The target is a SnoaL-like domain-containing protein from Gammaproteobacteria, and the sequence used may represent a single domain of it.

Target sequence: MLNVLFDNYIEAVIEKSPSKLASLFCDDGILKLPFRTGRPIIEGNSNILEHYLASFGQAPLVFVSIEDVEIYDTADCDTFIIEYRLNGKTLPEKRGFYCLYINVFKVKNGKIKELHDYEDVLNRELILLNN

The binder was a helical miniprotein of 64 residues.

Starting binder sequence: MTLEEYVDEIIEFVKKASAEEIVELFEEDPTLMELVQAYFQYKRFKAEGKSIEEFEEFLLKKFQ

The target's site lay mainly on β-strands, where hydrophobic and aromatic residues (Tyr72, Ile81, Tyr98, Leu100, Ile102, Tyr118) were mixed with polar ones (Asp73, Glu83, Arg85, His116). Loops contributed Pro34, Phe35 and Asp120, and a helix supplied Asn123. The starting binder met this surface chiefly with its second and third helices.

All structures and binding outcomes reported here came from a model, and none was measured. Each variant carried one mutation in the binder and was compared with the parent, meaning the best design up to that point.

## Arg44 to Lys

Mutating Arg44 to Lys in helix 3 reduced predicted binding. The arginine had formed a salt bridge with the target's Asp120 and packed against its Tyr98 and Asn123, whereas the variant could not be placed reliably. Lysine keeps the positive charge, so the reach and flat, hydrogen-bonding guanidinium group of arginine probably mattered as well.

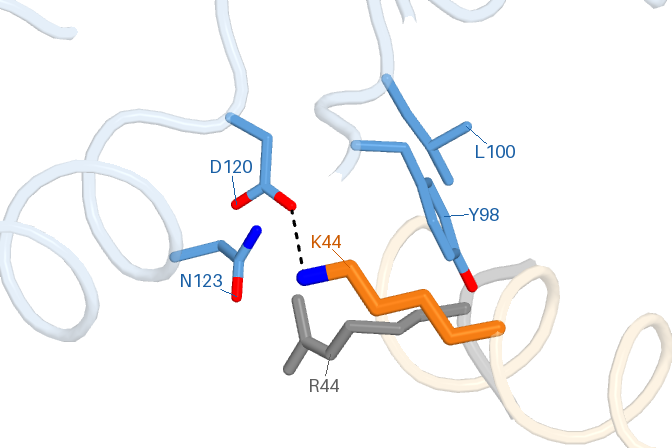
Arg44 to Lys, with the old side chain in gray, the new one in orange and the target's Tyr98, Leu100, Asp120 and Asn123 in blue. In every panel, a dashed line is a polar contact in that particular model; the text goes by what most predictions agree on, which may be fewer bonds.

## Ala19 to Glu

Predicted binding was much weaker with Ala19 changed to Glu. In helix 2 of the parent, the alanine sat against the target's Tyr72, Glu83 and Ile102, and the model found no dependable arrangement for the variant. Glutamate would probably crowd this spot while bringing a negative charge near the target's Glu83.

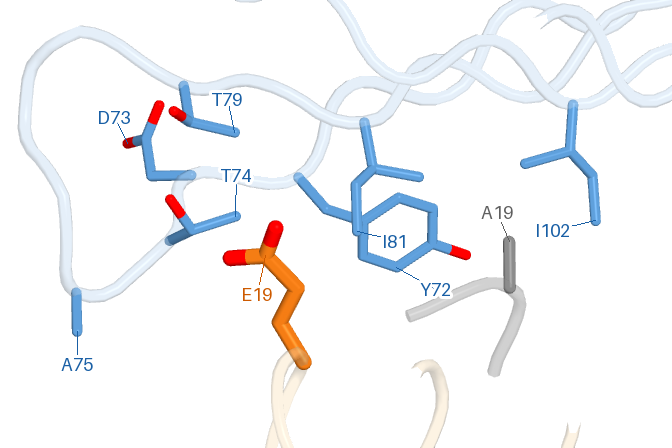
Ala19 to Glu, overlaid on the parent's pose, near target residues including Tyr72, Ile81 and Ile102.

## Ala19 to Met

The Ala19 to Met variant was less likely to bind, by the model, and its position on the target was uncertain. Methionine is uncharged and flexible, so the loss suggested that size alone was a problem in the space beside the target's Tyr72, Glu83 and Ile102.

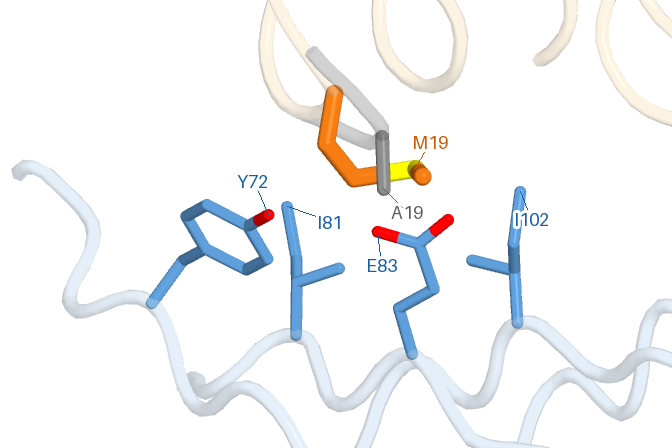
Ala19 to Met beside the target's Tyr72, Ile81, Glu83 and Ile102.

## Phe26 to Gln

Changing Phe26 to Gln in helix 2 weakened predicted binding. The phenylalanine had rested on the target's Pro34, Phe35 and Tyr118, and no trustworthy complex emerged without it. A polar amide was presumably a poor substitute for an aromatic ring on this largely nonpolar patch.

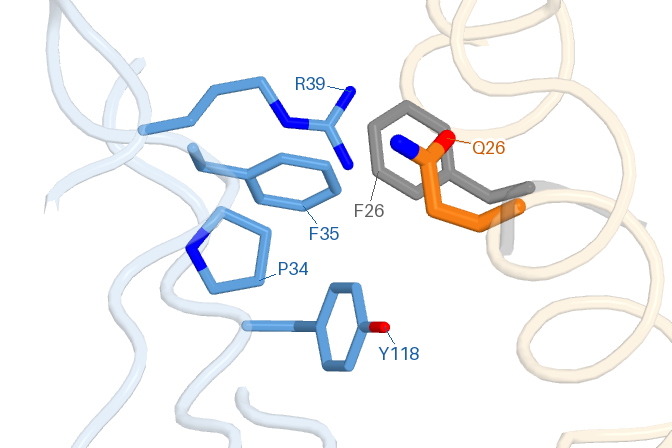
Phe26 to Gln with the target's Pro34, Phe35, Arg39 and Tyr118.

## Ala19 to Ile

Ala19 to Ile reduced predicted binding and left the docking uncertain. Isoleucine might appear a natural partner for the target's Tyr72 and Ile102, but it branches close to the backbone. Together with glutamate and methionine, it suggested that helix 2 lay too near the target here to accept a bulky side chain.

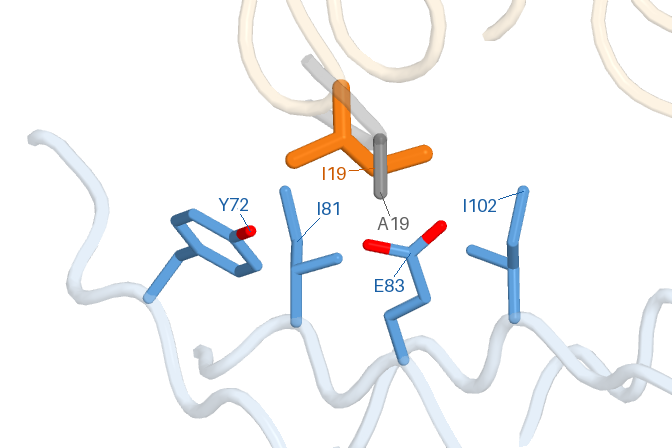
Ala19 to Ile among the target's Tyr72, Ile81, Glu83 and Ile102.

## Ala47 to Leu

Predicted binding improved when Ala47 in helix 3 was changed to Leu. The alanine had only grazed the target's Arg85 and Tyr98, whereas leucine packed against both and also reached Leu100. The larger hydrophobic side chain appeared to fill space that alanine had left empty. This variant became the parent.

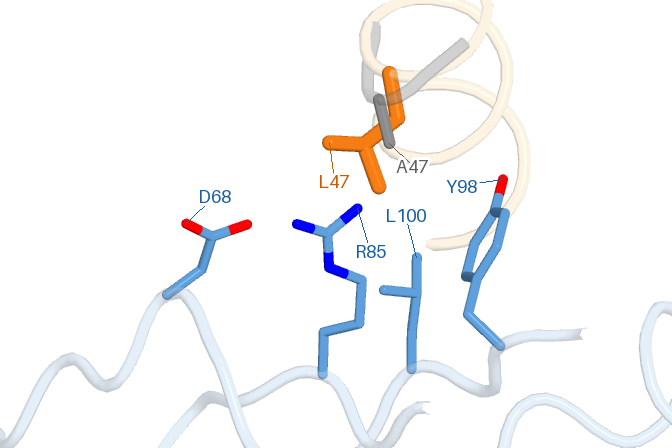
Ala47 to Leu with the target's Asp68, Arg85, Tyr98 and Leu100.

## Arg44 to Phe

With Arg44 mutated to Phe, the design was far less likely to bind, by the model, and had no well-defined placement. A phenyl ring could in principle lie against the target's Tyr98, but it cannot form arginine's salt bridge with the target's Asp120, which probably contributed to the loss.

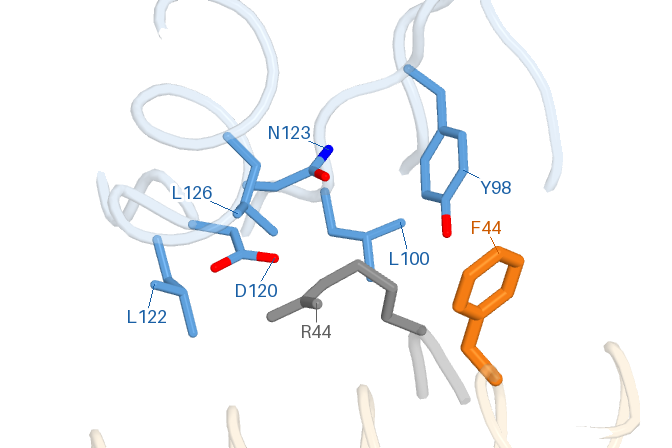
Arg44 to Phe, superimposed on the parent's pose, near the target's Tyr98, Asp120 and Asn123.

## Glu20 to Lys

The charge reversal Glu20 to Lys, in helix 2, made predicted binding much stronger. Lysine kept the glutamate's packing on the target's Tyr72 and Ile81 and added a hydrogen bond to the backbone of Asp73. Its amino group can donate such a bond, which a carboxylate cannot, and a positive charge may also have suited this acidic stretch of the target.

Neighboring contacts shifted too. The binder's Glu24 and Glu27 gained packing on the target's Ile81 and Tyr118, respectively, while the binder's Ala19 lost contact with Tyr72 and its Val23 with Ile81. The new parent carried both Leu47 and Lys20.

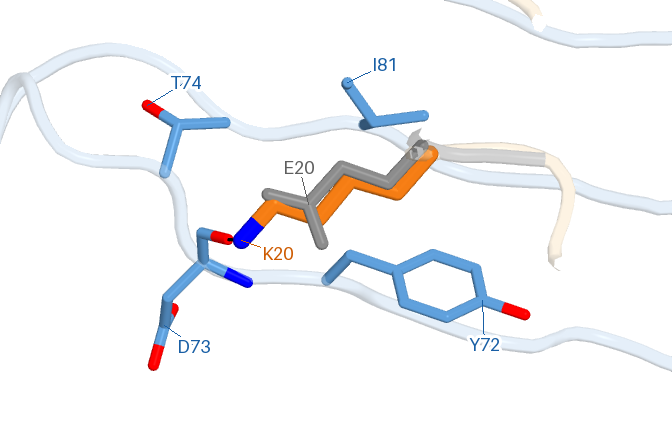
Glu20 to Lys beside the target's Tyr72, Asp73, Thr74 and Ile81.

## Glu48 to Leu

Mutating Glu48 to Leu in helix 3 greatly reduced predicted binding. The glutamate had made a hydrogen bond with the target's Tyr98, and the model could not settle on a complex for the variant. Leucine cannot make that bond, and it would put a nonpolar group at a position that may need a polar one.

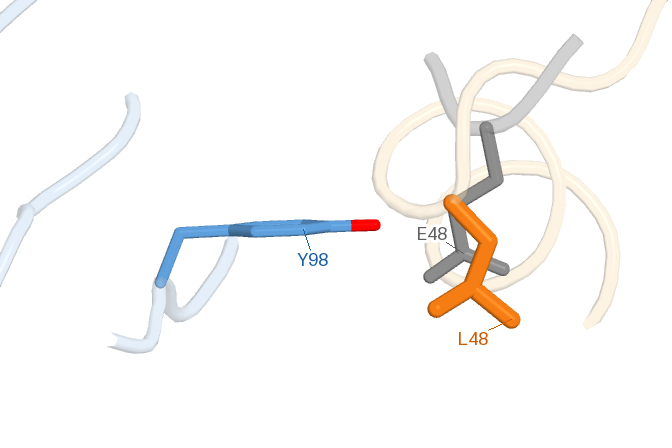
Glu48 to Leu, overlaid on the parent's pose, with the target's Tyr98.

## Phe58 to Tyr

Phe58 to Tyr left predicted binding essentially unchanged. Neither residue at this helix 4 position made steady contact with the target, which probably explained why the added hydroxyl mattered little. The binder's Arg44 gained a hydrogen bond to the target's Asn123, without evident benefit, and the parent was retained.

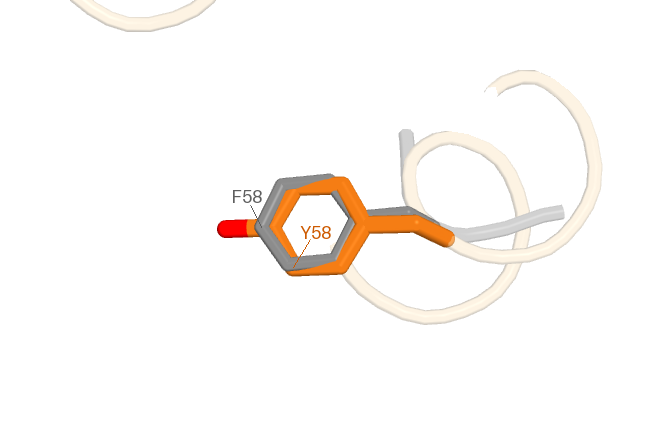
Phe58 to Tyr, with no target residue near enough to be drawn.

## Phe40 to Tyr

Predicted binding fell sharply with Phe40 changed to Tyr, and the variant's placement was unreliable. The phenylalanine, in helix 3, had been surrounded by the target's Phe35, Leu100, Tyr101, Ile102, Tyr118 and Asp120. Tyrosine adds only a hydroxyl, but in so enclosed a pocket that group would probably clash or be buried without a suitable partner.

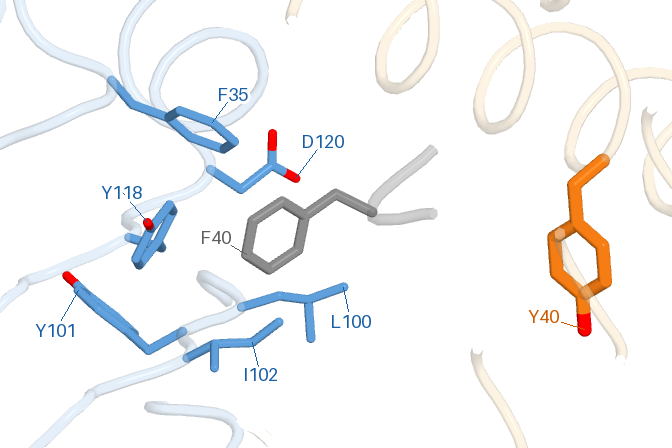
Phe40 to Tyr, laid over the parent's pose, among the target's Phe35, Leu100, Tyr101, Ile102, Tyr118 and Asp120.

## Arg44 to Val

Arg44 to Val gave much weaker predicted binding. The short valine only brushed the target's Tyr98 and Asp120, the salt bridge disappeared, and the binder shifted. In helix 2, Val23 lost its packing on the target's Tyr118, Glu24 its packing on Ile81, and Glu27 its hydrogen bond to Tyr118. Arginine thus seemed to help position the whole binder.

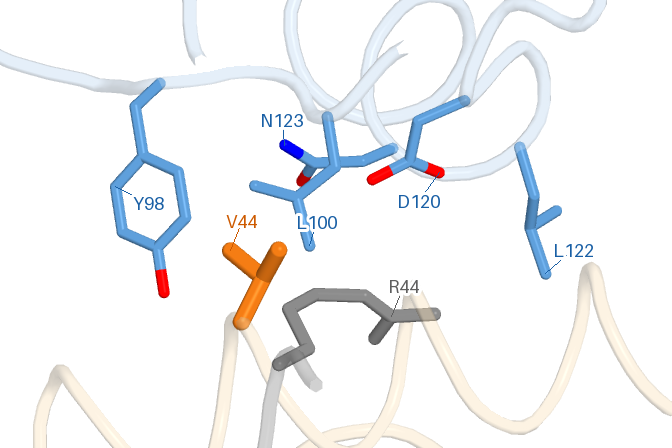
Arg44 to Val with the target's Tyr98, Leu100, Asp120, Leu122 and Asn123.

## Arg44 to Tyr

The Arg44 to Tyr variant was much less likely to bind, by the model, which could not dock it with confidence. Tyrosine can donate a hydrogen bond, but its rigid, neutral side chain apparently could not replace arginine's charged interaction with the target's Asp120.

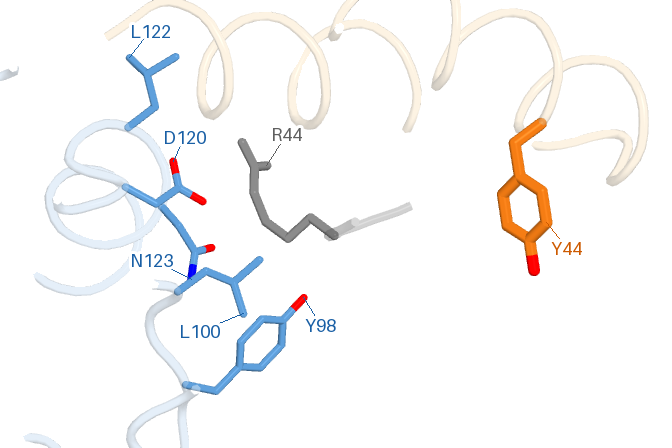
Arg44 to Tyr, overlaid on the parent's pose, near the target's Tyr98, Asp120 and Asn123.

## Glu48 to Gln

Predicted binding was about the same after Glu48 was changed to Gln, so the parent was kept. Glutamine lost the hydrogen bond to the target's Tyr98 and made only marginal contact with it, and the binder's Arg44 no longer packed on that tyrosine. Neither the bond nor the negative charge therefore seemed essential, and the earlier loss with leucine more likely reflected its hydrophobicity or branched shape.

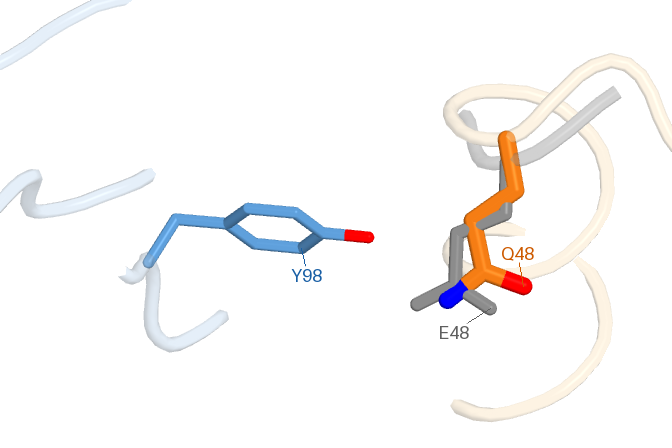
Glu48 to Gln next to the target's Tyr98.

## Arg44 to Ile

Changing Arg44 to Ile reduced predicted binding substantially, and no reliable complex was obtained. Like valine, isoleucine is short, branched and nonpolar. It probably lacked both the reach and the polarity to engage the target's Asp120 and Asn123 as arginine had.

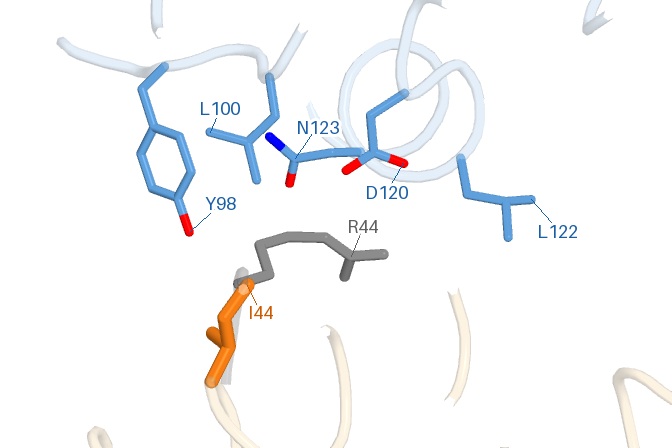
Arg44 to Ile, superimposed on the parent's pose, with the target's Tyr98, Asp120 and Asn123.

## Arg44 to Met

With Arg44 changed to Met, predicted binding was far weaker and the binder's position was poorly defined. Methionine resembles arginine's flexible stem but has no charged tip to pair with the target's Asp120. Every uncharged replacement caused a large predicted loss and lysine a smaller one, suggesting that both charge and guanidinium geometry contributed.

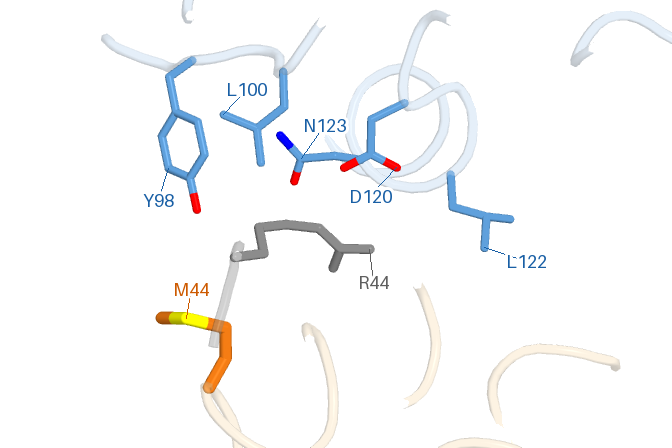
Arg44 to Met, laid over the parent's pose, near the target's Tyr98, Leu100, Asp120 and Asn123.

## Glu48 to Pro

Glu48 to Pro made the design far less likely to bind, by the model, and yielded no convincing placement. The lost hydrogen bond to the target's Tyr98 was an unlikely sole cause, since glutamine had done without it. Proline lacks a backbone amide hydrogen and may have distorted helix 3 near the binder's Arg44 and Leu47.

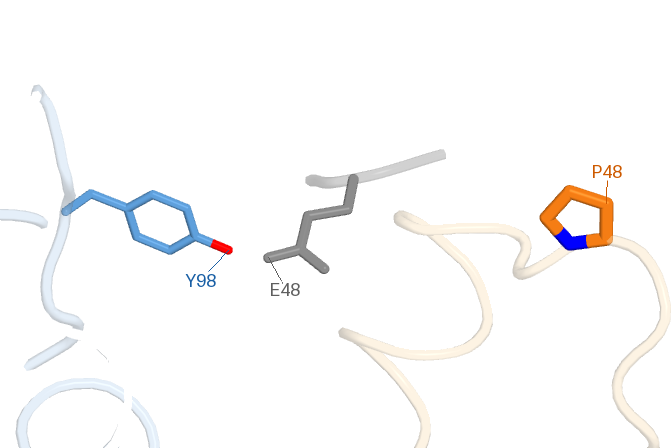
Glu48 to Pro, overlaid on the parent's pose, beside the target's Tyr98.

## Gln37 to His

Mutating Gln37 to His in helix 3 improved predicted binding. Both residues packed on the target's Phe35, so the contacts alone did not explain the gain. The flat imidazole ring may have fitted that aromatic side chain better than a flexible amide. His37 joined Lys20 and Leu47 in the parent.

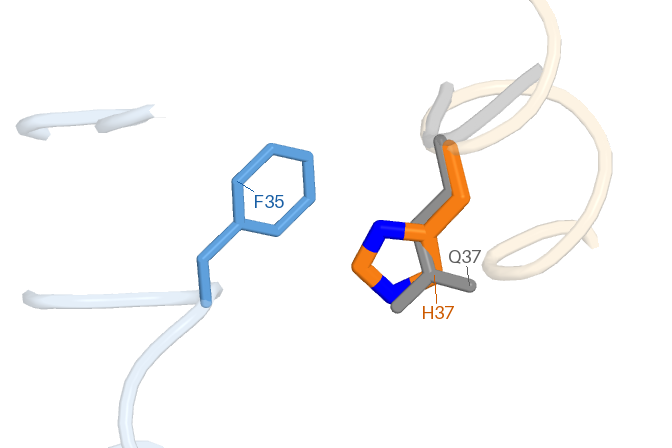
Gln37 to His against the target's Phe35.

## Ser18 to Thr

Ser18 to Thr made no appreciable difference to predicted binding, and serine was retained. Both residues, in the loop just before helix 2, packed on the target's Tyr72. The extra methyl group appeared to be accommodated without adding anything useful.

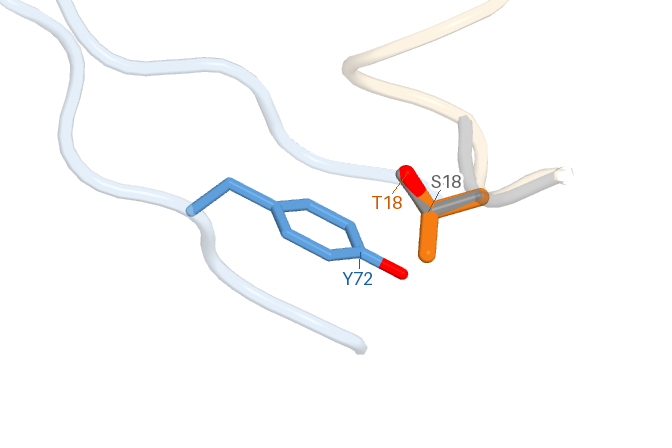
Ser18 to Thr beside the target's Tyr72.

## The final design

The best design combined Ala47 to Leu, Glu20 to Lys and Gln37 to His. Its predicted binding was much stronger than that of the starting binder, and its interface was modelled with confidence.

Final binder sequence: MTLEEYVDEIIEFVKKASAKEIVELFEEDPTLMELVHAYFQYKRFKLEGKSIEEFEEFLLKKFQ

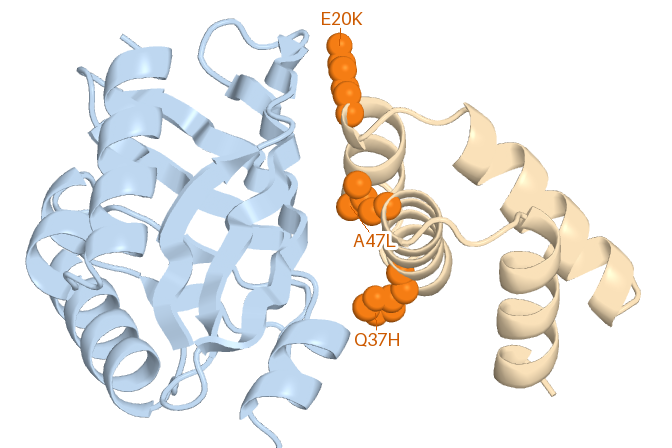
The final complex, with the target in pale blue, the binder in pale orange and the side chains that differ from the start as orange spheres.

## What the predictions favored

On helix 3, the predictions favored phenylalanine at binder position 40, enclosed by the target's Phe35, Leu100, Ile102 and Tyr118, and arginine at 44, paired with the target's Asp120. Leucine at 47 covered the target's Arg85, Tyr98 and Leu100, and histidine was preferred to glutamine at 37, against its Phe35. Position 48 accepted either polar residue tested, glutamate or glutamine.

On helix 2, they favored a small alanine at 19, lysine at 20 to reach the backbone of the target's Asp73, and phenylalanine at 26 against its Tyr118. The final model also held polar links from the binder's Glu27 to the target's His116 and Tyr118, and from the binder's Tyr39 and Lys43 to the target's Glu83, although these positions were never mutated. Conservative changes at binder positions 18 and 58 were neutral.

By the model, the changes to avoid in the binder were bulk at 19, a polar amide at 26, an added hydroxyl at 40, any tested replacement of arginine at 44 (especially an uncharged one), and leucine or proline at 48.